# Fitting an antibody to the helices of a DUF7210 protein

A helical surface that mixes acidic and hydrophobic side chains poses a chemical problem. Covering its hydrophobic parts displaces water, but a carboxylate covered along with them needs new polar partners. Here that surface belongs to a bacterial DUF7210 domain-containing protein, possibly just one domain of it, and the binder is an antibody Fv.

Target sequence: MNYKVLSNLKHDGNSYVAGDTLEINEKEGSKLVEIGVLELVEVKVDSEAEAKAKEAKAKVDAAAAEAKAEEEAEAKVKTLEAILEKEVNDLTEQEITILNESIDSLSAESLEKFGAVLKNE

Starting design: VH: QVQLVQSGAEMKKPGSSVKVSCKASGGSFGLIRYDWVRQAPGQGLEWMGGIITDYDIIKYAEKFQGRLTITADRATNTAYMELSSLRFEDTAIYYCARKDEDTETGRQKFYWGQGTLVTVSS VL: DIVMTQSPLSLPVTPGEPASISCRSNQSLLGIDGNNYLNWYLQRPGQSPQVLIYFASNRNPGVPDRFSGSGSGTDFTLKISRVEAEDVGVYYCMQRLQYPFTFGPGTKVDIK

The two are predicted to dock like this:
Amino acid sequence: MNYKVLSNLKHDGNSYVAGDTLEINEKEGSKLVEIGVLELVEVKVDSEAEAKAKEAKAKVDAAAAEAKAEEEAEAKVKTLEAILEKEVNDLTEQEITILNESIDSLSAESLEKFGAVLKNE
Amino acid sequence: QVQLVQSGAEMKKPGSSVKVSCKASGGSFGLIRYDWVRQAPGQGLEWMGGIITDYDIIKYAEKFQGRLTITADRATNTAYMELSSLRFEDTAIYYCARKDEDTETGRQKFYWGQGTLVTVSS
Amino acid sequence: DIVMTQSPLSLPVTPGEPASISCRSNQSLLGIDGNNYLNWYLQRPGQSPQVLIYFASNRNPGVPDRFSGSGSGTDFTLKISRVEAEDVGVYYCMQRLQYPFTFGPGTKVDIK
Repeated sequence: MNYKVLSNLKHDGNSYVAGDTLEINEKEGSKLVEIGVLELVEVKVDSEAEAKAKEAKAKVDAAAAEAKAEEEAEAKVKTLEAILEKEVNDLTEQEITILNESIDSLSAESLEKFGAVLKNE
Repeated sequence: QVQLVQSGAEMKKPGSSVKVSCKASGGSFGLIRYDWVRQAPGQGLEWMGGIITDYDIIKYAEKFQGRLTITADRATNTAYMELSSLRFEDTAIYYCARKDEDTETGRQKFYWGQGTLVTVSS
Repeated sequence: DIVMTQSPLSLPVTPGEPASISCRSNQSLLGIDGNNYLNWYLQRPGQSPQVLIYFASNRNPGVPDRFSGSGSGTDFTLKISRVEAEDVGVYYCMQRLQYPFTFGPGTKVDIK
């Protein structure tokens, strides 16, 4: 626990003056706070550092999410391109599902070629 | 330039069916897609299903599978939806929407009908 | 299903000032043709929705050039350079990349 010294004191052989910071256990610190010699330093001094750390983490997380989204988009496009090169009879059930989900982005030529697997209701 | 005119408002009882028409007037170019979108009172837009008329490709949102039938009549330029087994929560404005895509340029044109209020009450 | 989110959900505006609406998807909206399959709609009070923007950035014919769309992949923005009184209504984004097509929850734009 960190405390602000309010009155001059000695602790563990060290001299402290008003305005110094002293780190001691809570049991000892509480007693000295009670008599007005110490004041508990809230994590307020660290609140700016915590805010900066939170912001930095948020930026890293956002960049990671963007990179993952871009990688997933590229993989999805490549998968669809590969499907469109196959013959209709060579498609797996999973590939047919991918085609059926992507209909609005298919060319008229692709709709014509794959029509038989796209017409289910 | 294209106008979509929907059939009039309907009052329905729970358990019945409703069929809504959407007649297009004006020219058409390229690939034509119709979608049905509904809006419950005070709520957002919900896609129900759609049809690509040139290929009779019909798709439904899973929520409506088994209750919704979408058709189109190319001779009359009319799309239809029919929703069966109506419930109180099916009370909504039902919109038809159309997308025309120029297959050479990829340019898209969008049209919306005026909406059809369907009220389900005892 | 592709989940669409919008922020803010309520946007009080002052006429003459700019406005910006964000739309995000949980999957990329980039299609095989290189277009982002993201549309913007405006629904004025008591009216049908109308398309403002298609393919993320293409203004629909007749839409004033104060409306612009930008973004790609999963992050999209609609901007109004100078809000006018007739711009009041609910703005929706919608993805058309894959079935089921899904809308954002809407952003209600009102005059302050």

All structures and binding outcomes here are computational estimates, and none has been measured. Numbering runs sequentially along each chain. Each round modifies the best design so far, called the reference, and its substitutions carry forward only if the variant becomes the new reference.

## Round 1

Binding under heavy-chain Ile58 to Thr and Lys99 to Arg, with light-chain Leu97 to Arg and Tyr99 to His, is predicted to be impaired.

Heavy-chain Arg99, in CDR-H3, keeps the salt bridge to target Asp104, and position 58 stays peripheral. In CDR-L3, Arg97 gains a hydrogen bond to target Ser102, while the smaller His99 stops packing against target Glu101. These modest shifts do not clearly explain the decline.

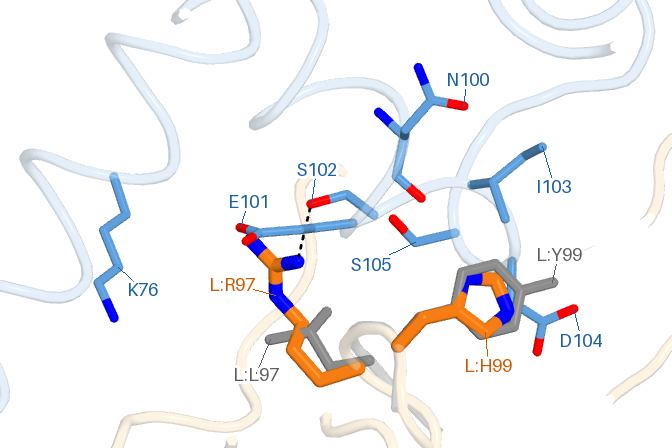
Light-chain Tyr99 to His and Leu97 to Arg near target Glu101, Ser102 and Ile103, with old side chains gray, new ones orange and target residues blue. Throughout, dashed lines are the polar contacts of just the one model drawn; the description keeps to bonds found in a majority of the models.

## Round 2

Following heavy-chain Ile57 to Leu, with light-chain Ile32 to Pro and Gln98 to Ile, the binder is expected to bind less tightly.

The variant has no reliable pose, so only the old contacts can guide us. Heavy-chain Ile57 rests on target Ile103 and Leu118, light-chain Ile32 on target Leu80 and Glu81, and light-chain Gln98 hydrogen-bonds to target Lys76. Proline restricts the backbone and might distort CDR-L1.

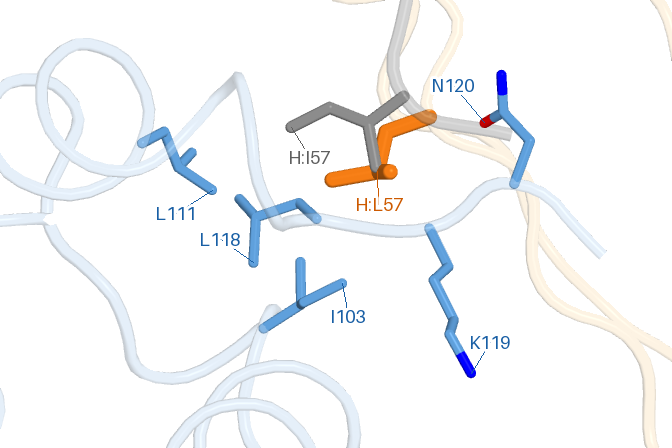
Heavy-chain Ile57 to Leu beside target Ile103, Leu111 and Leu118.

## Round 3

Our model suggests that heavy-chain Asp56 to Gln and Ile58 to His, with light-chain Leu30 to Asp and Ile32 to Lys, greatly hinder recognition.

No dependable pose emerges. The heavy-chain positions only graze the target in the reference. The light-chain substitutions put charges where hydrophobic side chains face target Val77 and Leu80, which could be costly because charges resist losing their surrounding water.

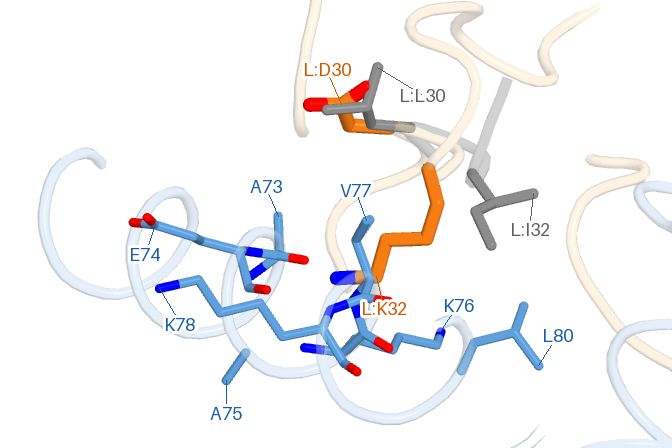
Light-chain Ile32 to Lys and Leu30 to Asp, overlaid on the reference pose near target Val77 and Leu80.

## Round 4

Carrying heavy-chain Ile57 to Val and Lys99 to Tyr, with light-chain Tyr37 to Thr and Arg96 to Ser, the binder is predicted to bind far worse.

Its placement is uncertain. In the reference, heavy-chain Lys99 and light-chain Arg96 both form salt bridges with target Asp104, which neutral replacements cannot do. The other substitutions shrink side chains lying against target Ile103, Leu118 and Ser105, so lost packing may also contribute.

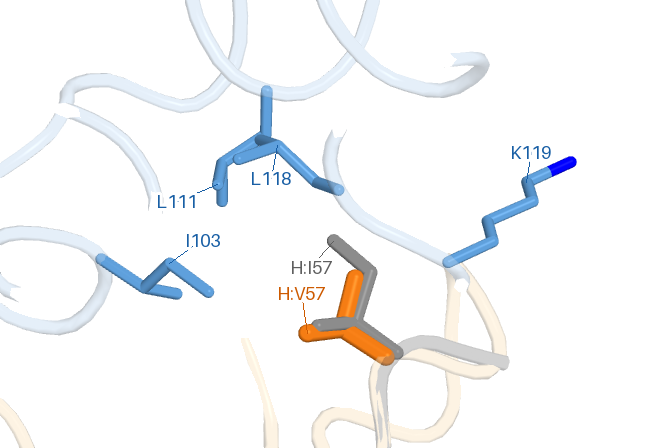
Heavy-chain Ile57 to Val, overlaid on the reference pose near target Ile103 and Leu118.

## Round 5

The modelled interface after heavy-chain Phe29 to Ser and Tyr55 to Phe, with light-chain Tyr99 to His, is plausibly more stable. This variant becomes the reference.

Without a hydroxyl, Phe55 in CDR-H2 loses the hydrogen bond to the backbone of target Ala108 but still covers target Leu111 and Glu112, suggesting that the ring matters more. Light-chain His99 adds a hydrogen bond to the backbone of target Asn100. Heavy-chain position 29 makes no lasting contact either way.

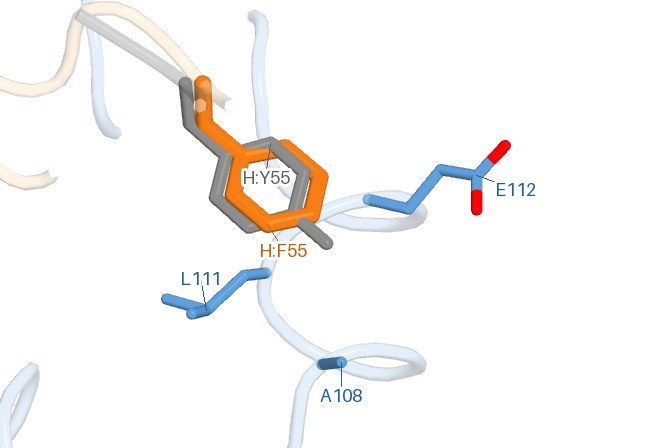
Heavy-chain Tyr55 to Phe beside target Ala108, Leu111 and Glu112.

## Round 6

Here's the predicted takeaway for heavy-chain Arg107 to Thr, with light-chain Ile32 to Leu and His99 to Tyr: binding deteriorates.

Light-chain Tyr99 trades the hydrogen bond to target Asn100 for packing against target Glu101. Light-chain Leu32 covers target Leu80 and Glu81 as isoleucine does, and heavy-chain position 107 has no stable contact. The trade may matter in this setting, but it is not tested alone.

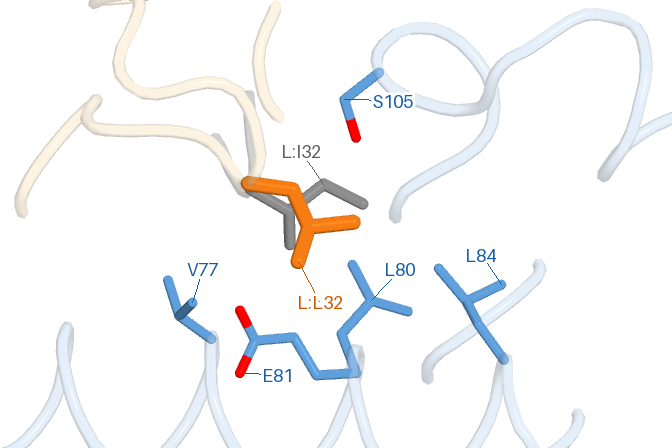
Light-chain Ile32 to Leu beside target Leu80 and Glu81.

## Round 7

Binding under heavy-chain Asp56 to Tyr and Lys99 to Arg, with light-chain Gly31 to Leu and Ile32 to Val, is predicted to be severely impaired.

The variant cannot be placed with confidence. Light-chain Gly31 skims target Val77, where a side chain might crowd the helix or restrict CDR-L1. Valine at light-chain 32 also offers less reach toward target Leu80.

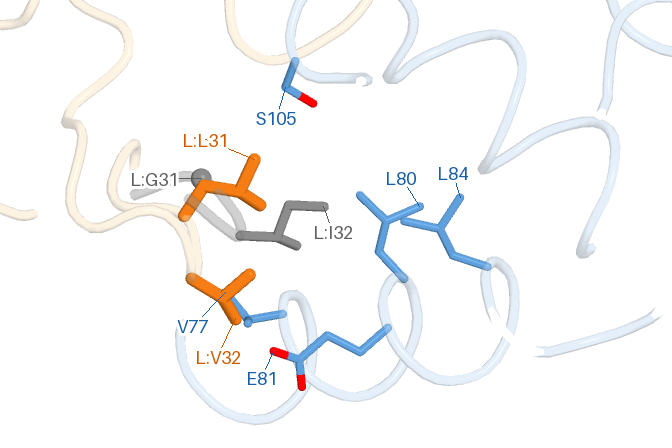
Light-chain Ile32 to Val and Gly31 to Leu, overlaid on the reference pose near target Val77, Leu80 and Glu81.

## Round 8

Following heavy-chain Arg33 to Met, with light-chain Ser28 to Tyr and Gly31 to Lys, the binder is expected to bind much less tightly.

Again there is no trustworthy pose. Methionine is long and flexible but uncharged, so it cannot reproduce the salt bridge from Arg33 in CDR-H1 to target Asp104. The light-chain substitutions add bulk beside target Ala73 and Val77, another possible cause.

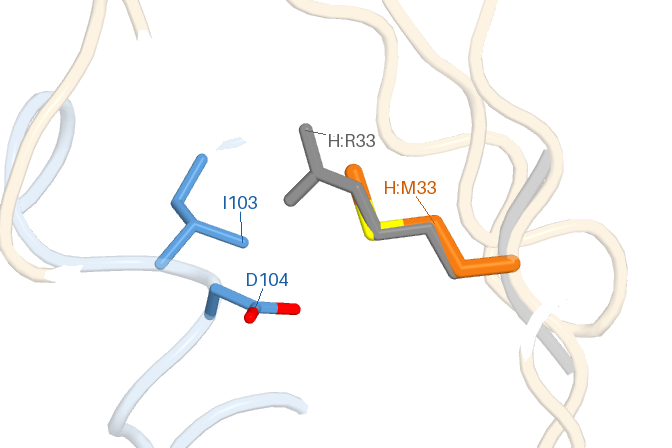
Heavy-chain Arg33 to Met, overlaid on the reference pose near target Ile103 and Asp104.

## Round 9

Our model suggests that light-chain Leu30 to Ala, Tyr37 to Arg and Arg96 to Glu hinder recognition.

Glu96 replaces a salt bridge with a like charge at the edge of target Asp104, and heavy-chain Lys99 loses its bridge too. Arg37 still packs against target Ser105 and hydrogen-bonds to the Asp104 backbone, which apparently does not make up for pairing with the carboxylate. Ala30 no longer reaches target Val77.

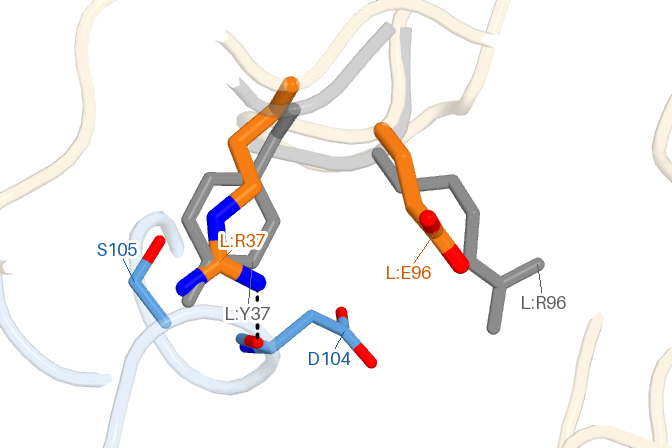
Light-chain Tyr37 to Arg and Arg96 to Glu beside target Asp104 and Ser105.

## Round 10

Carrying heavy-chain Ile52 to Val and Arg107 to Thr, with light-chain His99 to Tyr and Phe101 to His, the binder is predicted to bind better. It becomes the reference.

Light-chain His101 keeps a ring against target Asp104, now a polar one, which may suit the carboxylate. Light-chain Tyr99 gives up its bond to target Asn100 and also packs against Asp104. Heavy-chain Val52 draws back from target Ile103 and Leu111, while heavy-chain Arg33 gains a hydrogen bond to the Ile103 backbone. Thr107 and Tyr99 also appear in round 6, so their presence alone does not explain the gain.

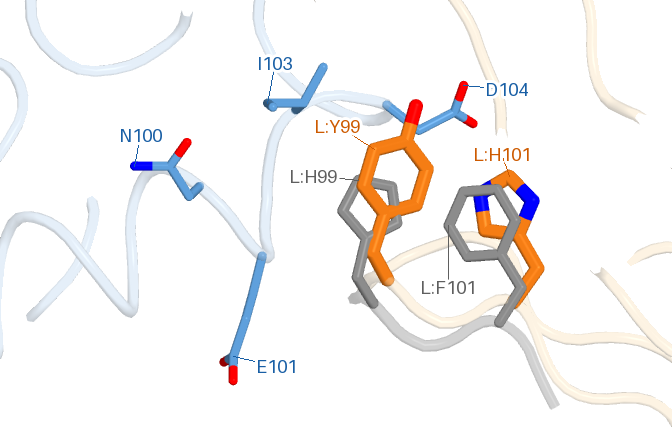
Light-chain His99 to Tyr and Phe101 to His near target Glu101, Ile103 and Asp104.

## Round 11

The modelled interface after heavy-chain Lys99 to Arg, with light-chain Gln98 to Ile and Tyr99 to Lys, is plausibly as stable as before. The reference stays.

Heavy-chain Arg99 keeps the salt bridge to target Asp104 but loses a bond to its backbone. Light-chain Ile98 swaps the hydrogen bond to target Lys76 for packing against target Glu101. Light-chain Lys99 adds a bridge to Asp104 and preserves the backbone-to-backbone bond with Glu101. Gains and losses may cancel.

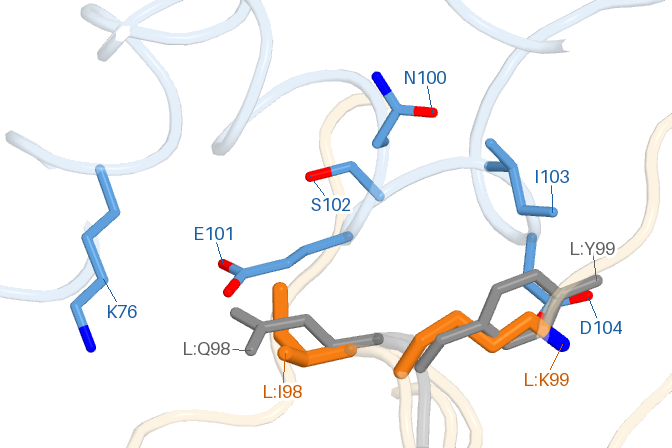
Light-chain Tyr99 to Lys and Gln98 to Ile near target Lys76, Glu101 and Asp104.

## Round 12

Here's the predicted takeaway for heavy-chain Leu31 to Phe, Val52 to Ile and Phe55 to Trp: binding deteriorates sharply.

Trp55 reaches target Lys119 and hydrogen-bonds to target Glu112 but leaves target Ala108. Ile52 packs against target Ile103 and Leu111 again, while Phe31 and heavy-chain Ile57 lose Leu111. Enlarging these side chains together may crowd the hydrophobic patch, despite the new contacts.

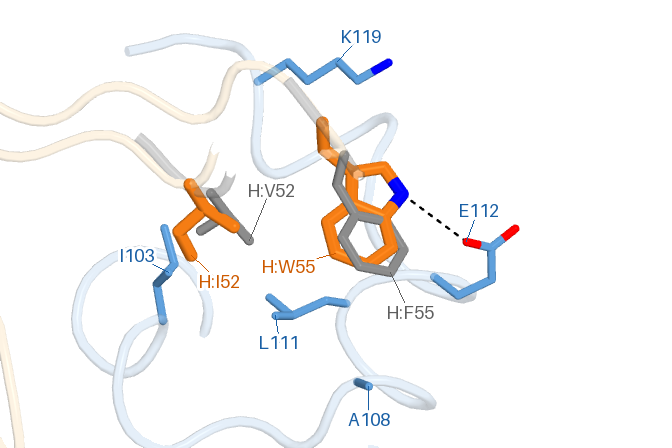
Heavy-chain Phe55 to Trp and Val52 to Ile near target Ile103, Leu111, Glu112 and Lys119.

## Round 13

Binding under heavy-chain Arg33 to Tyr, with light-chain Tyr37 to Leu and Leu97 to Tyr, is predicted to be greatly impaired.

Heavy-chain Tyr33 still lies against target Asp104, but the salt bridge and the hydrogen bonds to the backbone of target Ile103 and Leu106 disappear. Light-chain Leu37 shifts from target Ser105 to Asp104, and light-chain Tyr97 meets target Lys76. Covering the carboxylate while removing a charged partner is probably unfavorable.

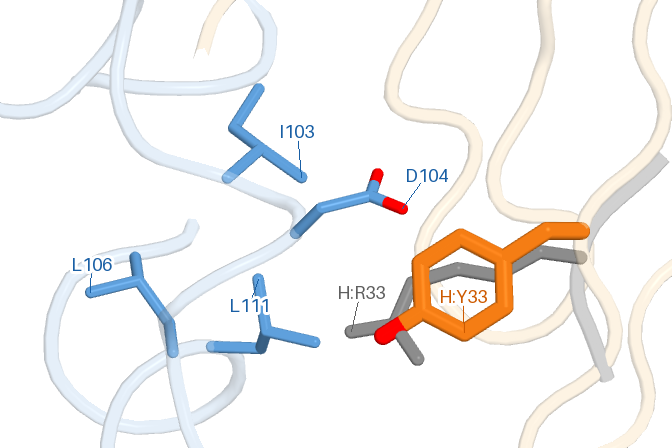
Heavy-chain Arg33 to Tyr beside target Ile103, Asp104 and Leu106.

## Round 14

Following heavy-chain Arg33 to Lys, Phe55 to Tyr and Lys99 to Arg, with light-chain Ile32 to Leu, the binder is expected to bind about as tightly as the reference, which stays.

Heavy-chain Lys33 and Arg99 both retain salt bridges to target Asp104, suggesting that charge matters more here than exact shape. Heavy-chain Tyr55 restores the hydrogen bond to the backbone of target Ala108. Light-chain Leu32 keeps target Leu80 and Glu81 but loses Val77.

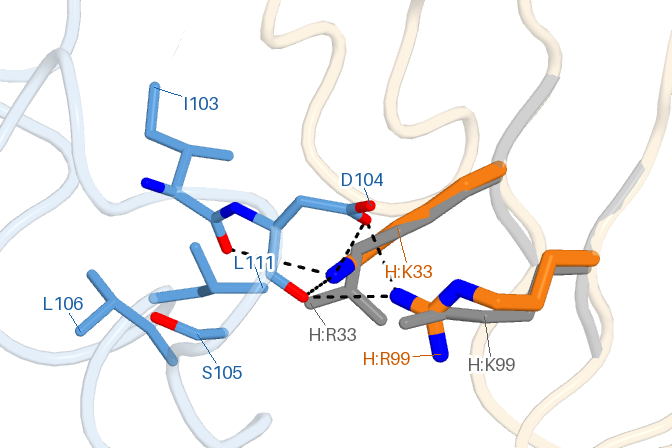
Heavy-chain Arg33 to Lys and Lys99 to Arg around target Ile103, Asp104 and Ser105.

## Round 15

Our model suggests that heavy-chain Leu31 to Phe and Lys59 to Met, with light-chain Gly31 to Ser, strongly hinder recognition.

No convincing pose is found. In the reference, Lys59 in CDR-H2 hydrogen-bonds to target Asn100 and the Leu118 backbone, pairs with target Glu121 and packs against target Ile103. Methionine could mimic the packing but not the polar bonds. Each accompanying substitution adds bulk and could share the blame.

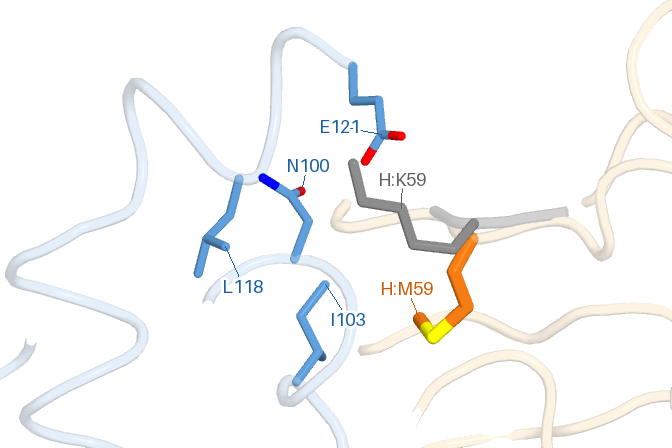
Heavy-chain Lys59 to Met, overlaid on the reference pose near target Asn100, Ile103, Leu118 and Glu121.

## Round 16

Carrying light-chain Gly31 to Asn, Arg96 to Lys and Leu97 to Tyr, the binder is predicted to bind far worse.

Lys96 keeps its charge but only brushes target Asp104, and the salt bridge is gone, perhaps because lysine is shorter. Asn31 and Tyr97 gain hydrogen bonds to target Ser105, while heavy-chain contacts with target Leu106, Ala108 and Leu111 fall away.

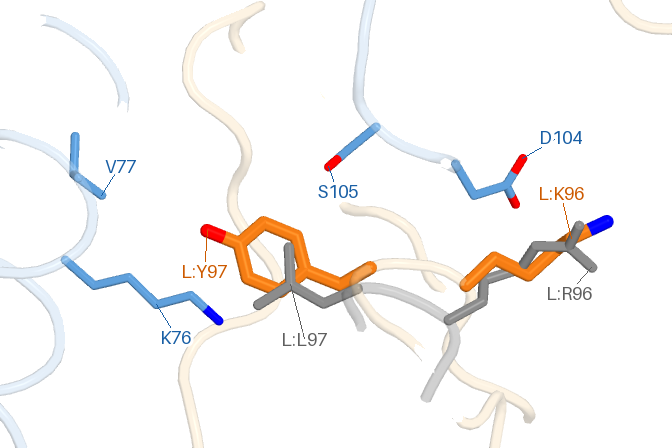
Light-chain Leu97 to Tyr and Arg96 to Lys near target Lys76, Asp104 and Ser105.

## Round 17

The modelled interface after heavy-chain Ile58 to Met, with light-chain Ile32 to Leu and Asp33 to Asn, is plausibly more stable. This variant becomes the reference.

Light-chain Leu32 moves from target Val77 and Glu81 to Leu84 and Ser105, keeping Leu80, and light-chain Leu30 settles against target Ala73. Neither Met58 nor Asn33 makes a lasting contact, though removing a negative charge may help near an acidic target. Leu32 brings no overall gain in rounds 6 and 14, so the credit belongs to the combination.

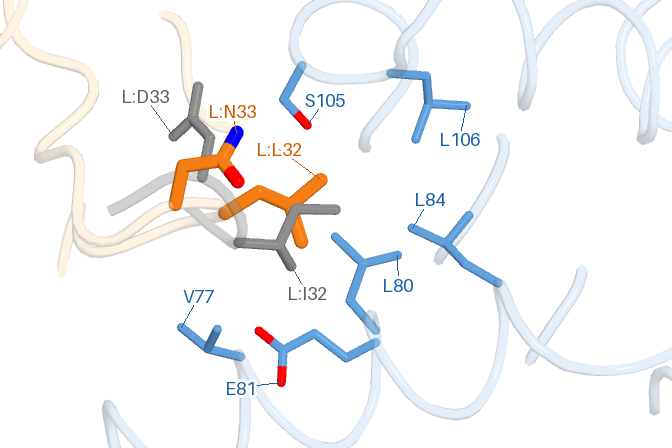
Light-chain Ile32 to Leu and Asp33 to Asn near target Leu80, Leu84 and Ser105.

## The resulting design

The round 17 variant is the best overall, with a confidently modelled interface and much better predicted binding than the start. It carries heavy-chain Ser29, Val52, Phe55, Met58 and Thr107, and light-chain Leu32, Asn33 and His101.

Final design: VH: QVQLVQSGAEMKKPGSSVKVSCKASGGSSGLIRYDWVRQAPGQGLEWMGGIVTDFDIMKYAEKFQGRLTITADRATNTAYMELSSLRFEDTAIYYCARKDEDTETGTQKFYWGQGTLVTVSS VL: DIVMTQSPLSLPVTPGEPASISCRSNQSLLGLNGNNYLNWYLQRPGQSPQVLIYFASNRNPGVPDRFSGSGSGTDFTLKISRVEAEDVGVYYCMQRLQYPHTFGPGTKVDIK

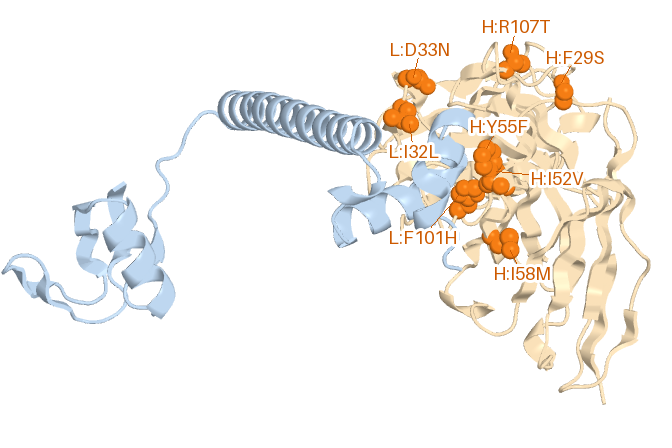
The whole final complex, with the target pale blue, the binder pale orange and side chains that differ from the start as orange spheres.

## What this target wants from a binder

The predictions favor positive charge around target Asp104, although every round combines substitutions, so single-position preferences remain inferences. Heavy-chain 33 and 99 appear to accept arginine or lysine, whereas light-chain 96 favors arginine. Heavy-chain Lys59 secures target Asn100 and the Leu118 backbone. Light-chain 99 bonds to target Glu101 through its backbone and tolerates several side chains.

Around this polar center, the predictions favor moderately sized hydrophobic residues. Heavy-chain Leu31, Ile57 and Phe or Tyr at 55 cover target Ile103, Ala108, Leu111 and Leu118. Light-chain Leu30 and Leu or Ile at 32 cover the helix bearing target Val77 and Leu80, with light-chain Tyr37 against target Ser105.

The predictions disfavor neutral or acidic replacements for the salt-bridge partners of Asp104, charges at light-chain 30 and 32, and extra bulk around target Leu111. Every variant that replaces light-chain Gly31 is also predicted to bind far worse. Added hydrogen bonds elsewhere do not appear to repay a lost salt bridge to Asp104.